A glutamine lay among the side chains of two binder helices at this site on mannose-1-phosphate guanylyltransferase, from an unclassified Sarcina. The binder was a designed miniprotein of 76 residues. All structures and changes in binding described here were computed, not measured.

Target sequence: MNNKRDRQKQLKYIELKTGWNDNGPAWIGFVRESHSGRMVYFNNHAFIRHSGEYSNYIDVESQEEYWISGVKKNGEDRHWAGGGIITIDKKAVNLYLSITGMKELPKSRYRIESIKDVFPVERINGVLNGKNIASKKENI

Starting binder: MSALARRIRHLLILLRIVADSDKGPSARRLIREARRVAREASGEGGDRGREIVREVYRRLLRRIIEDDEEEEEDDD

Backbone model:
Amino acid sequence: MNNKRDRQKQLKYIELKTGWNDNGPAWIGFVRESHSGRMVYFNNHAFIRHSGEYSNYIDVESQEEYWISGVKKNGEDRHWAGGGIITIDKKAVNLYLSITGMKELPKSRYRIESIKDVFPVERINGVLNGKNIASKKENI
Amino acid sequence: MSALARRIRHLLILLRIVADSDKGPSARRLIREARRVAREASGEGGDRGREIVREVYRRLLRRIIEDDEEEEEDDD
Repeated sequence: MNNKRDRQKQLKYIELKTGWNDNGPAWIGFVRESHSGRMVYFNNHAFIRHSGEYSNYIDVESQEEYWISGVKKNGEDRHWAGGGIITIDKKAVNLYLSITGMKELPKSRYRIESIKDVFPVERINGVLNGKNIASKKENI
Repeated sequence: MSALARRIRHLLILLRIVADSDKGPSARRLIREARRVAREASGEGGDRGREIVREVYRRLLRRIIEDDEEEEEDDD
């Protein structure tokens, strides 16, 4: 992951859709995508894309609905009502500041955390295929 | 919404994805099975309903993942 363009393409806004308000937890961080982009992996979660206006991804394990999109250049990824804090991965801060033109992240809107790069491609594919022995068959 | 109802809703979302993208006979069989399973699970409820849905959900999801983003669907 040394190509700056690849890093920009991997930077996403991720929001858990909890109900009517856009008030669920939200993150900015680096994801991995399947070849087709149908699957997205982030922070030990796997999401599948679907067509929807309220949510566009589903966590394949929890079946919770998410909104995942590229980050906006104006920094307004989170809309009204959901005035909660966005958790941004420390590794992504400089790129995000560059994209938005901000000099610093307002603490009223962002919390910086180190998000582990856990992209469970093999775990999820193994469970879905059901080919491996007992230890992988429990959680989908 | 109950956990079972959420699983059934998402099964039907995956079913629609497969139906829109794959017109082959194996996909049509999976879609018919998924519809039957959704009805059966709704009647069963509880742990039994969840178990019934889980396998078909995995099969739909696996099929979608194996499809290519660039796909033109296979010829009929």

That glutamine, target Q63, met R6, R7 and H10 of binder helix 1 and Y57 of helix 3. Further along helix 3, L61, I64 and I65 covered a largely nonpolar target surface that included M39, I48, V60 and L128. Each variant was made from, and compared with, the best design up to that point, called the parent sequence.

## Variant 1: E69S

E69S left the binder's predicted hold on the target about as it was. Neither glutamate nor serine made a lasting contact from this helix 4 position, which suggested that its charge mattered little. Elsewhere, binder I17 gained packing against target R38 and I48, and one hydrogen bond to the target backbone was exchanged for another. The parent sequence was retained.

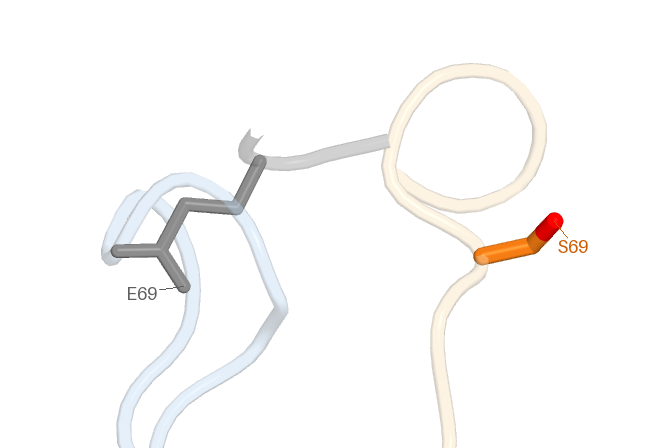
E69S, with the old binder laid onto the new pose and no target residue near enough to draw; close-ups show old side chains in gray, new ones in orange and target residues in blue. The close-ups each come from a single predicted structure, whose polar contacts are dashed; the discussion ignores those that don't recur across predictions.

## Variant 2: R54A and D75N

For R54A with D75N, the prediction was improved binding. In helix 3, R54 had hydrogen-bonded to the backbone of target I140, whereas alanine had no regular partner. Position 75, in helix 4, had none before or after. Binder R6 and H10 gained hydrogen bonds to target Q63, and binder I17 settled against target R38. Better seating of helix 1 may have explained the gain, but neither substitution could be credited alone. Both were carried forward.

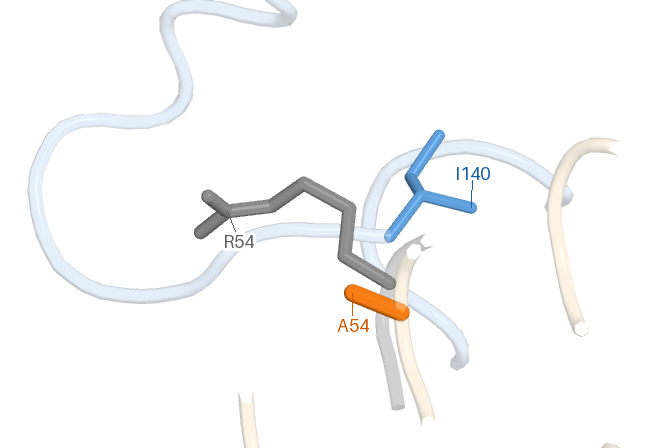
R54A, shown with target I140.

## Variant 3: L61P

In the presence of L61P, predicted binding appeared greatly diminished. The helix 3 leucine had rested on target V60 and L128, and the variant could not be placed reliably on the target. Proline offers less nonpolar reach and interrupts helical hydrogen bonding, so either effect could have contributed. The substitution was discarded.

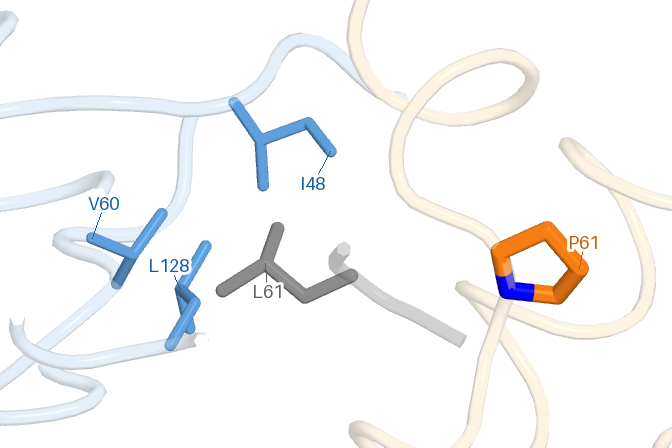
L61P laid onto the earlier pose, with target I48, V60 and L128.

## Variant 4: E72G

Upon E72G substitution, the complex was predicted to form about as readily. In helix 4, E72 had lain against target H35 and hydrogen-bonded to its backbone, while glycine only grazed it. Binder E69 also lost a hydrogen bond to target N125. These contacts seemed dispensable, perhaps because exposed polar groups are served almost as well by water. The parent sequence stood.

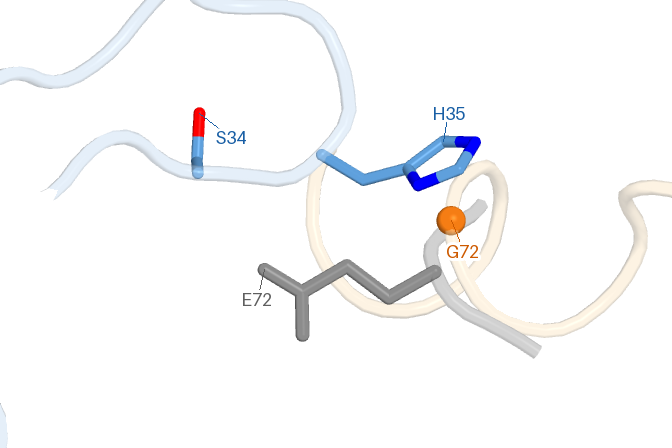
E72G, shown with target S34 and H35.

## Variant 5: L61A and D68T

Predicted affinity after L61A and D68T was sharply reduced. Binder L61 had covered target V60 and L128, and D68, in the binder loop after helix 3, had hydrogen-bonded to target S34 and S36. No dependable arrangement emerged for the variant. Because a nonpolar contact and a carboxylate were removed together, their costs could not be separated. Neither substitution was kept.

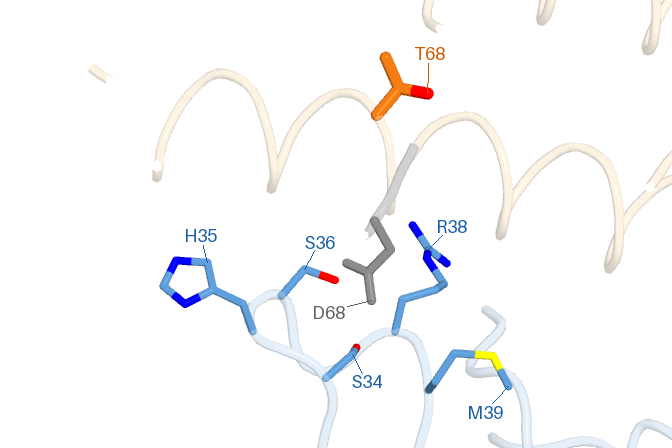
D68T laid onto the earlier pose, with target S34, H35, S36, R38 and M39.

## Variant 6: I13S

In the I13S variant, the modelled interaction was strengthened. The helix 1 isoleucine had packed against target H50 and I58, and serine instead hydrogen-bonded to H50, whose imidazole ring can accept either kind of partner. Binder R58 gained contact with target G130 and binder D68 bonded to the backbone of target S36, while binder E69 lost its bond to target N125. The benefit could have come from the serine or from these wider adjustments. I13S joined the parent sequence.

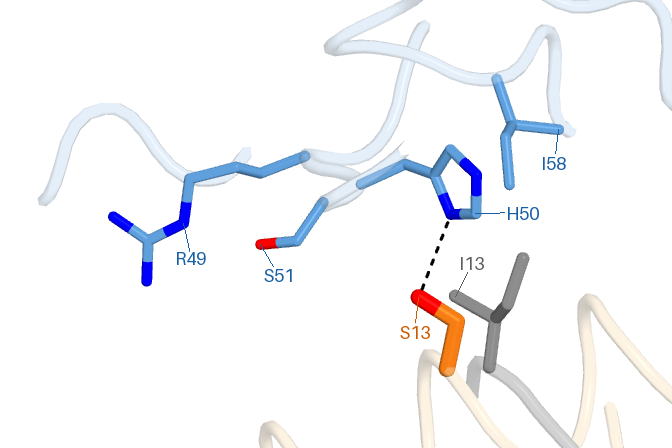
I13S, shown with target R49, H50, S51 and I58.

## Variant 7: E71Y

E71Y made the predicted hold on the target tighter. The helix 4 glutamate had only brushed target H35, S36 and R38, whereas tyrosine packed against H35. A broad aromatic ring plausibly offered the histidine more surface than a flexible, hydrated acid had. Binder Y57 also gained a hydrogen bond to the backbone of target V60. The substitution was adopted.

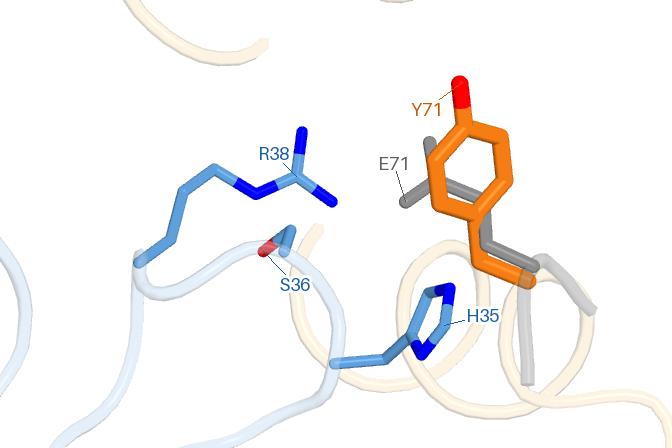
E71Y, shown with target H35, S36 and R38.

## Variant 8: S21Q

For S21Q, computed binding improved relative to the parent sequence. The helix 1 serine had scarcely reached target R38, and the longer glutamine formed a hydrogen bond with it, an amide oxygen being a natural acceptor for arginine. Binder D68 also left target S34 and S36 for M39 and Y41, and binder I65 met target I124, so the gain may not have been purely local. S21Q was carried forward.

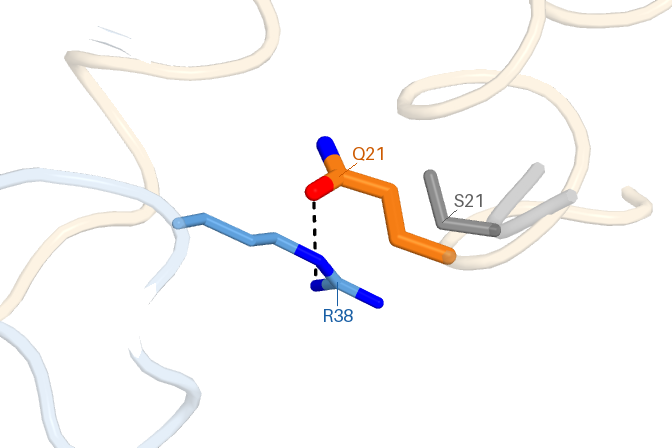
S21Q, shown with target R38.

## Variant 9: L61A and I64V

With L61A and I64V present, modelled binding appeared severely diminished. Binder L61 had contacted target V60 and L128, and binder I64, a turn further along helix 3, had contacted target I48. The variant yielded no trustworthy bound structure. Shortening both side chains probably left the nonpolar surface poorly covered, although the effect of I64V alone remained unknown. The pair was dropped.

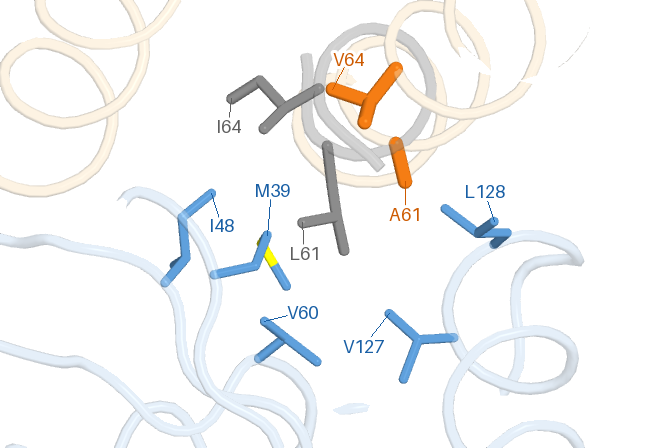
L61A and I64V laid onto the earlier pose, with target M39, I48, V60, V127 and L128.

## Variant 10: D68T

Upon D68T substitution alone, the complex was expected to form far less readily. The loop aspartate had lain against target M39 and Y41 and hydrogen-bonded to the tyrosine. With threonine, the binder's placement became uncertain. A neutral, β-branched residue may have reproduced neither the carboxylate's hydrogen bond nor the shape of the loop. Aspartate was retained.

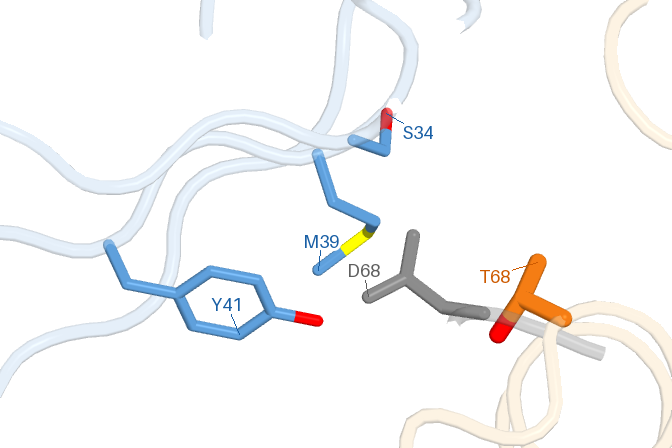
D68T laid onto the earlier pose, with target S34, M39 and Y41.

## Variant 11: R62A

Computed affinity after R62A fell steeply. From helix 3, R62 had both packed against target L128 and donated a hydrogen bond to its backbone, and the alanine variant had no well-defined binding mode. Alanine lacks both the long aliphatic stem and the polar tip, so either loss could have mattered. The parent sequence was unchanged.

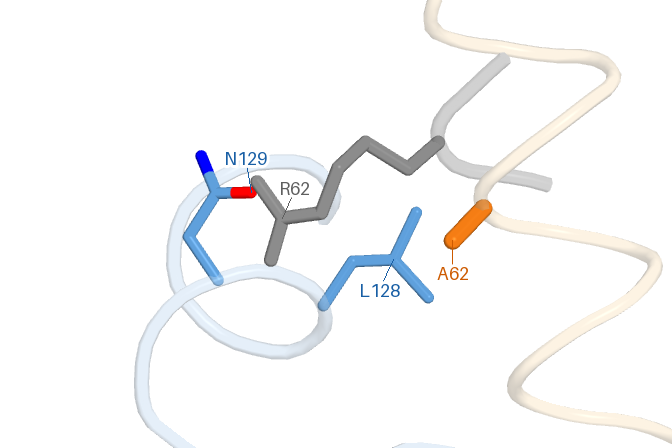
R62A, shown with target L128 and N129.

## Variant 12: S13I

In the S13I variant, the predicted interaction was essentially preserved. Restoring isoleucine exchanged the hydrogen bond to target H50 for packing against H50 and I58. Binder Q21 lost its bond to target R38, while binder E69 and N75 gained contacts with target H35 and N125, respectively. Since the reversal did not undo the earlier gain, serine's advantage apparently depended on the surrounding sequence. Serine stayed.

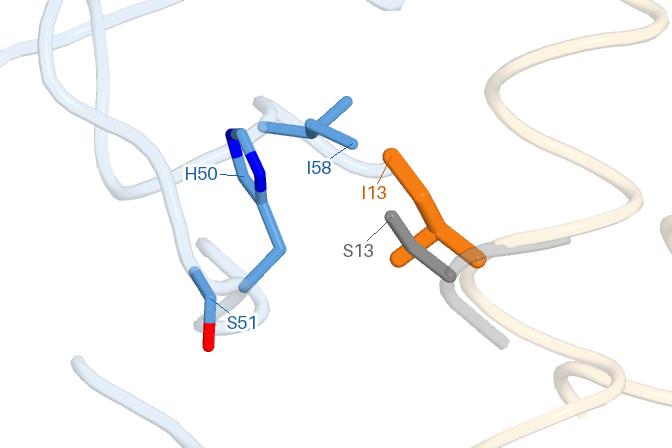
S13I, shown with target H50, S51 and I58.

## Variant 13: E70Y

E70Y left the modelled hold on the target much looser. The helix 4 glutamate had rested against target Y41 and F119, but tyrosine lay against target S34 and H35. Binder D68 moved from target M39 and Y41 to S34, and binder I65 from target I124 to L128. The bulky ring seemed to find new partners at the expense of the neighbouring loop's contacts. It was not kept.

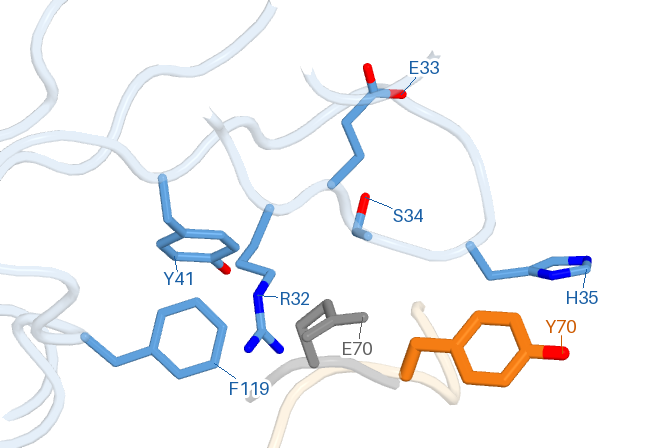
E70Y, shown with target S34, H35, Y41 and F119 among others.

## Variant 14: R62L

For R62L, the prediction was greatly weakened binding. Leucine packed against target L128 and N129 but could not supply arginine's hydrogen bond to the backbone. The binder shifted, and despite some new contacts, its Y57, R58 and I65 lost their respective interactions with target V60, G130 and I124. Together with R62A, this suggested that nonpolar bulk could not replace arginine's reach and polar tip. Arginine remained.

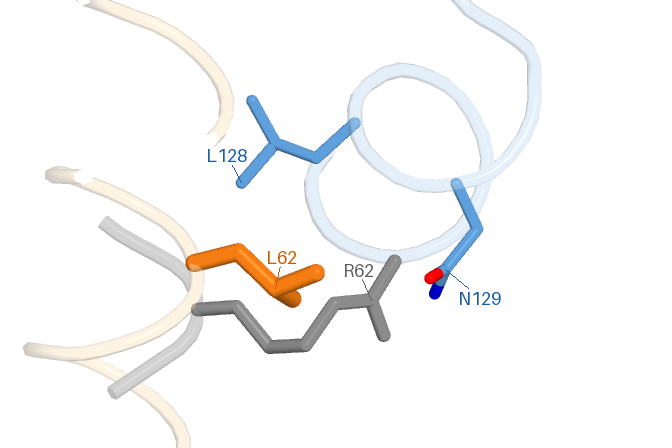
R62L, shown with target L128 and N129.

## Variant 15: I31V

In the presence of I31V, predicted binding appeared largely unaffected. Neither residue engaged the target consistently from this helix 2 position, and the fold presumably tolerated the loss of one methylene group. The parent sequence was retained.

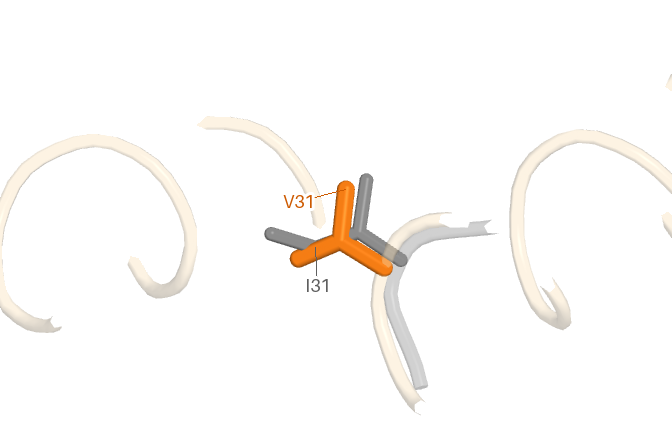
I31V, with no target residue near enough to draw.

## Variant 16: L61A and D74R

Upon L61A and D74R substitution, the complex was predicted to form much less readily. Binder L61 had packed against target V60 and L128, while D74, in helix 4, had formed a salt bridge with target R32 and touched target F119. No convincing complex was obtained. Arginine may have been repelled by R32, but every variant lacking L61 had fared badly, so the charge reversal could not be blamed independently. Both substitutions were discarded.

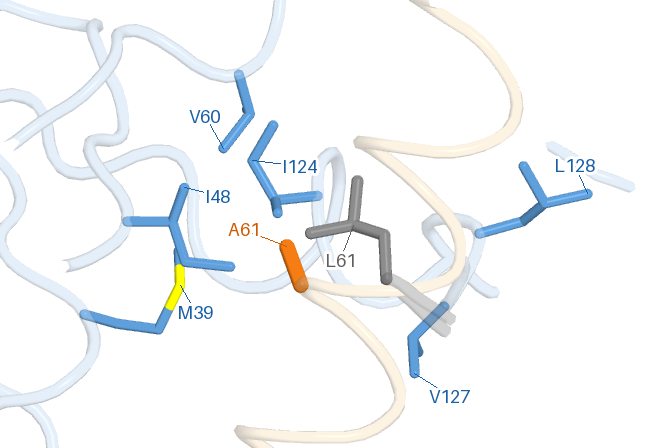
L61A, shown with target M39, I48, V60, I124, V127 and L128.

## What the target asked of a binder

The best design combined I13S, S21Q, R54A, E71Y and D75N. It was predicted to bind far better than the starting binder, through a confidently modelled interface.

Final binder: MSALARRIRHLLSLLRIVADQDKGPSARRLIREARRVAREASGEGGDRGREIVAEVYRRLLRRIIEDDEEYEEDND

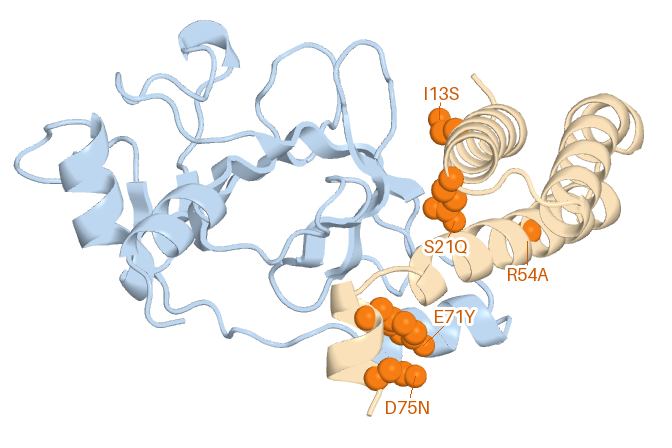
The final complex, with the target in pale blue, the binder in pale orange and side chains that differ from the start as orange spheres.

The predictions favored large aliphatic side chains on binder helix 3, with L61 against target V60 and L128, accompanied by I64 and I65 against target I48, M39 and I124. Beside these they favored specific polar residues: arginine at binder position 62 for the backbone of target L128, aspartate at 68 for target Y41, and glutamate rather than tyrosine at 70.

At the margins, they favored glutamine at binder position 21, long enough to reach target R38, and tyrosine at 71, which in the final model lay against target F119 and I124 and hydrogen-bonded to target N125. Binder R6, R7, H10 and Y57 still surrounded target Q63, though none was varied, and binder position 13 ultimately accepted serine or isoleucine.

The changes to avoid were proline at binder position 61, alanine or leucine at 62, threonine at 68 and tyrosine at 70. Alanine at 61 probably belonged among them, although it was only ever tried alongside another substitution.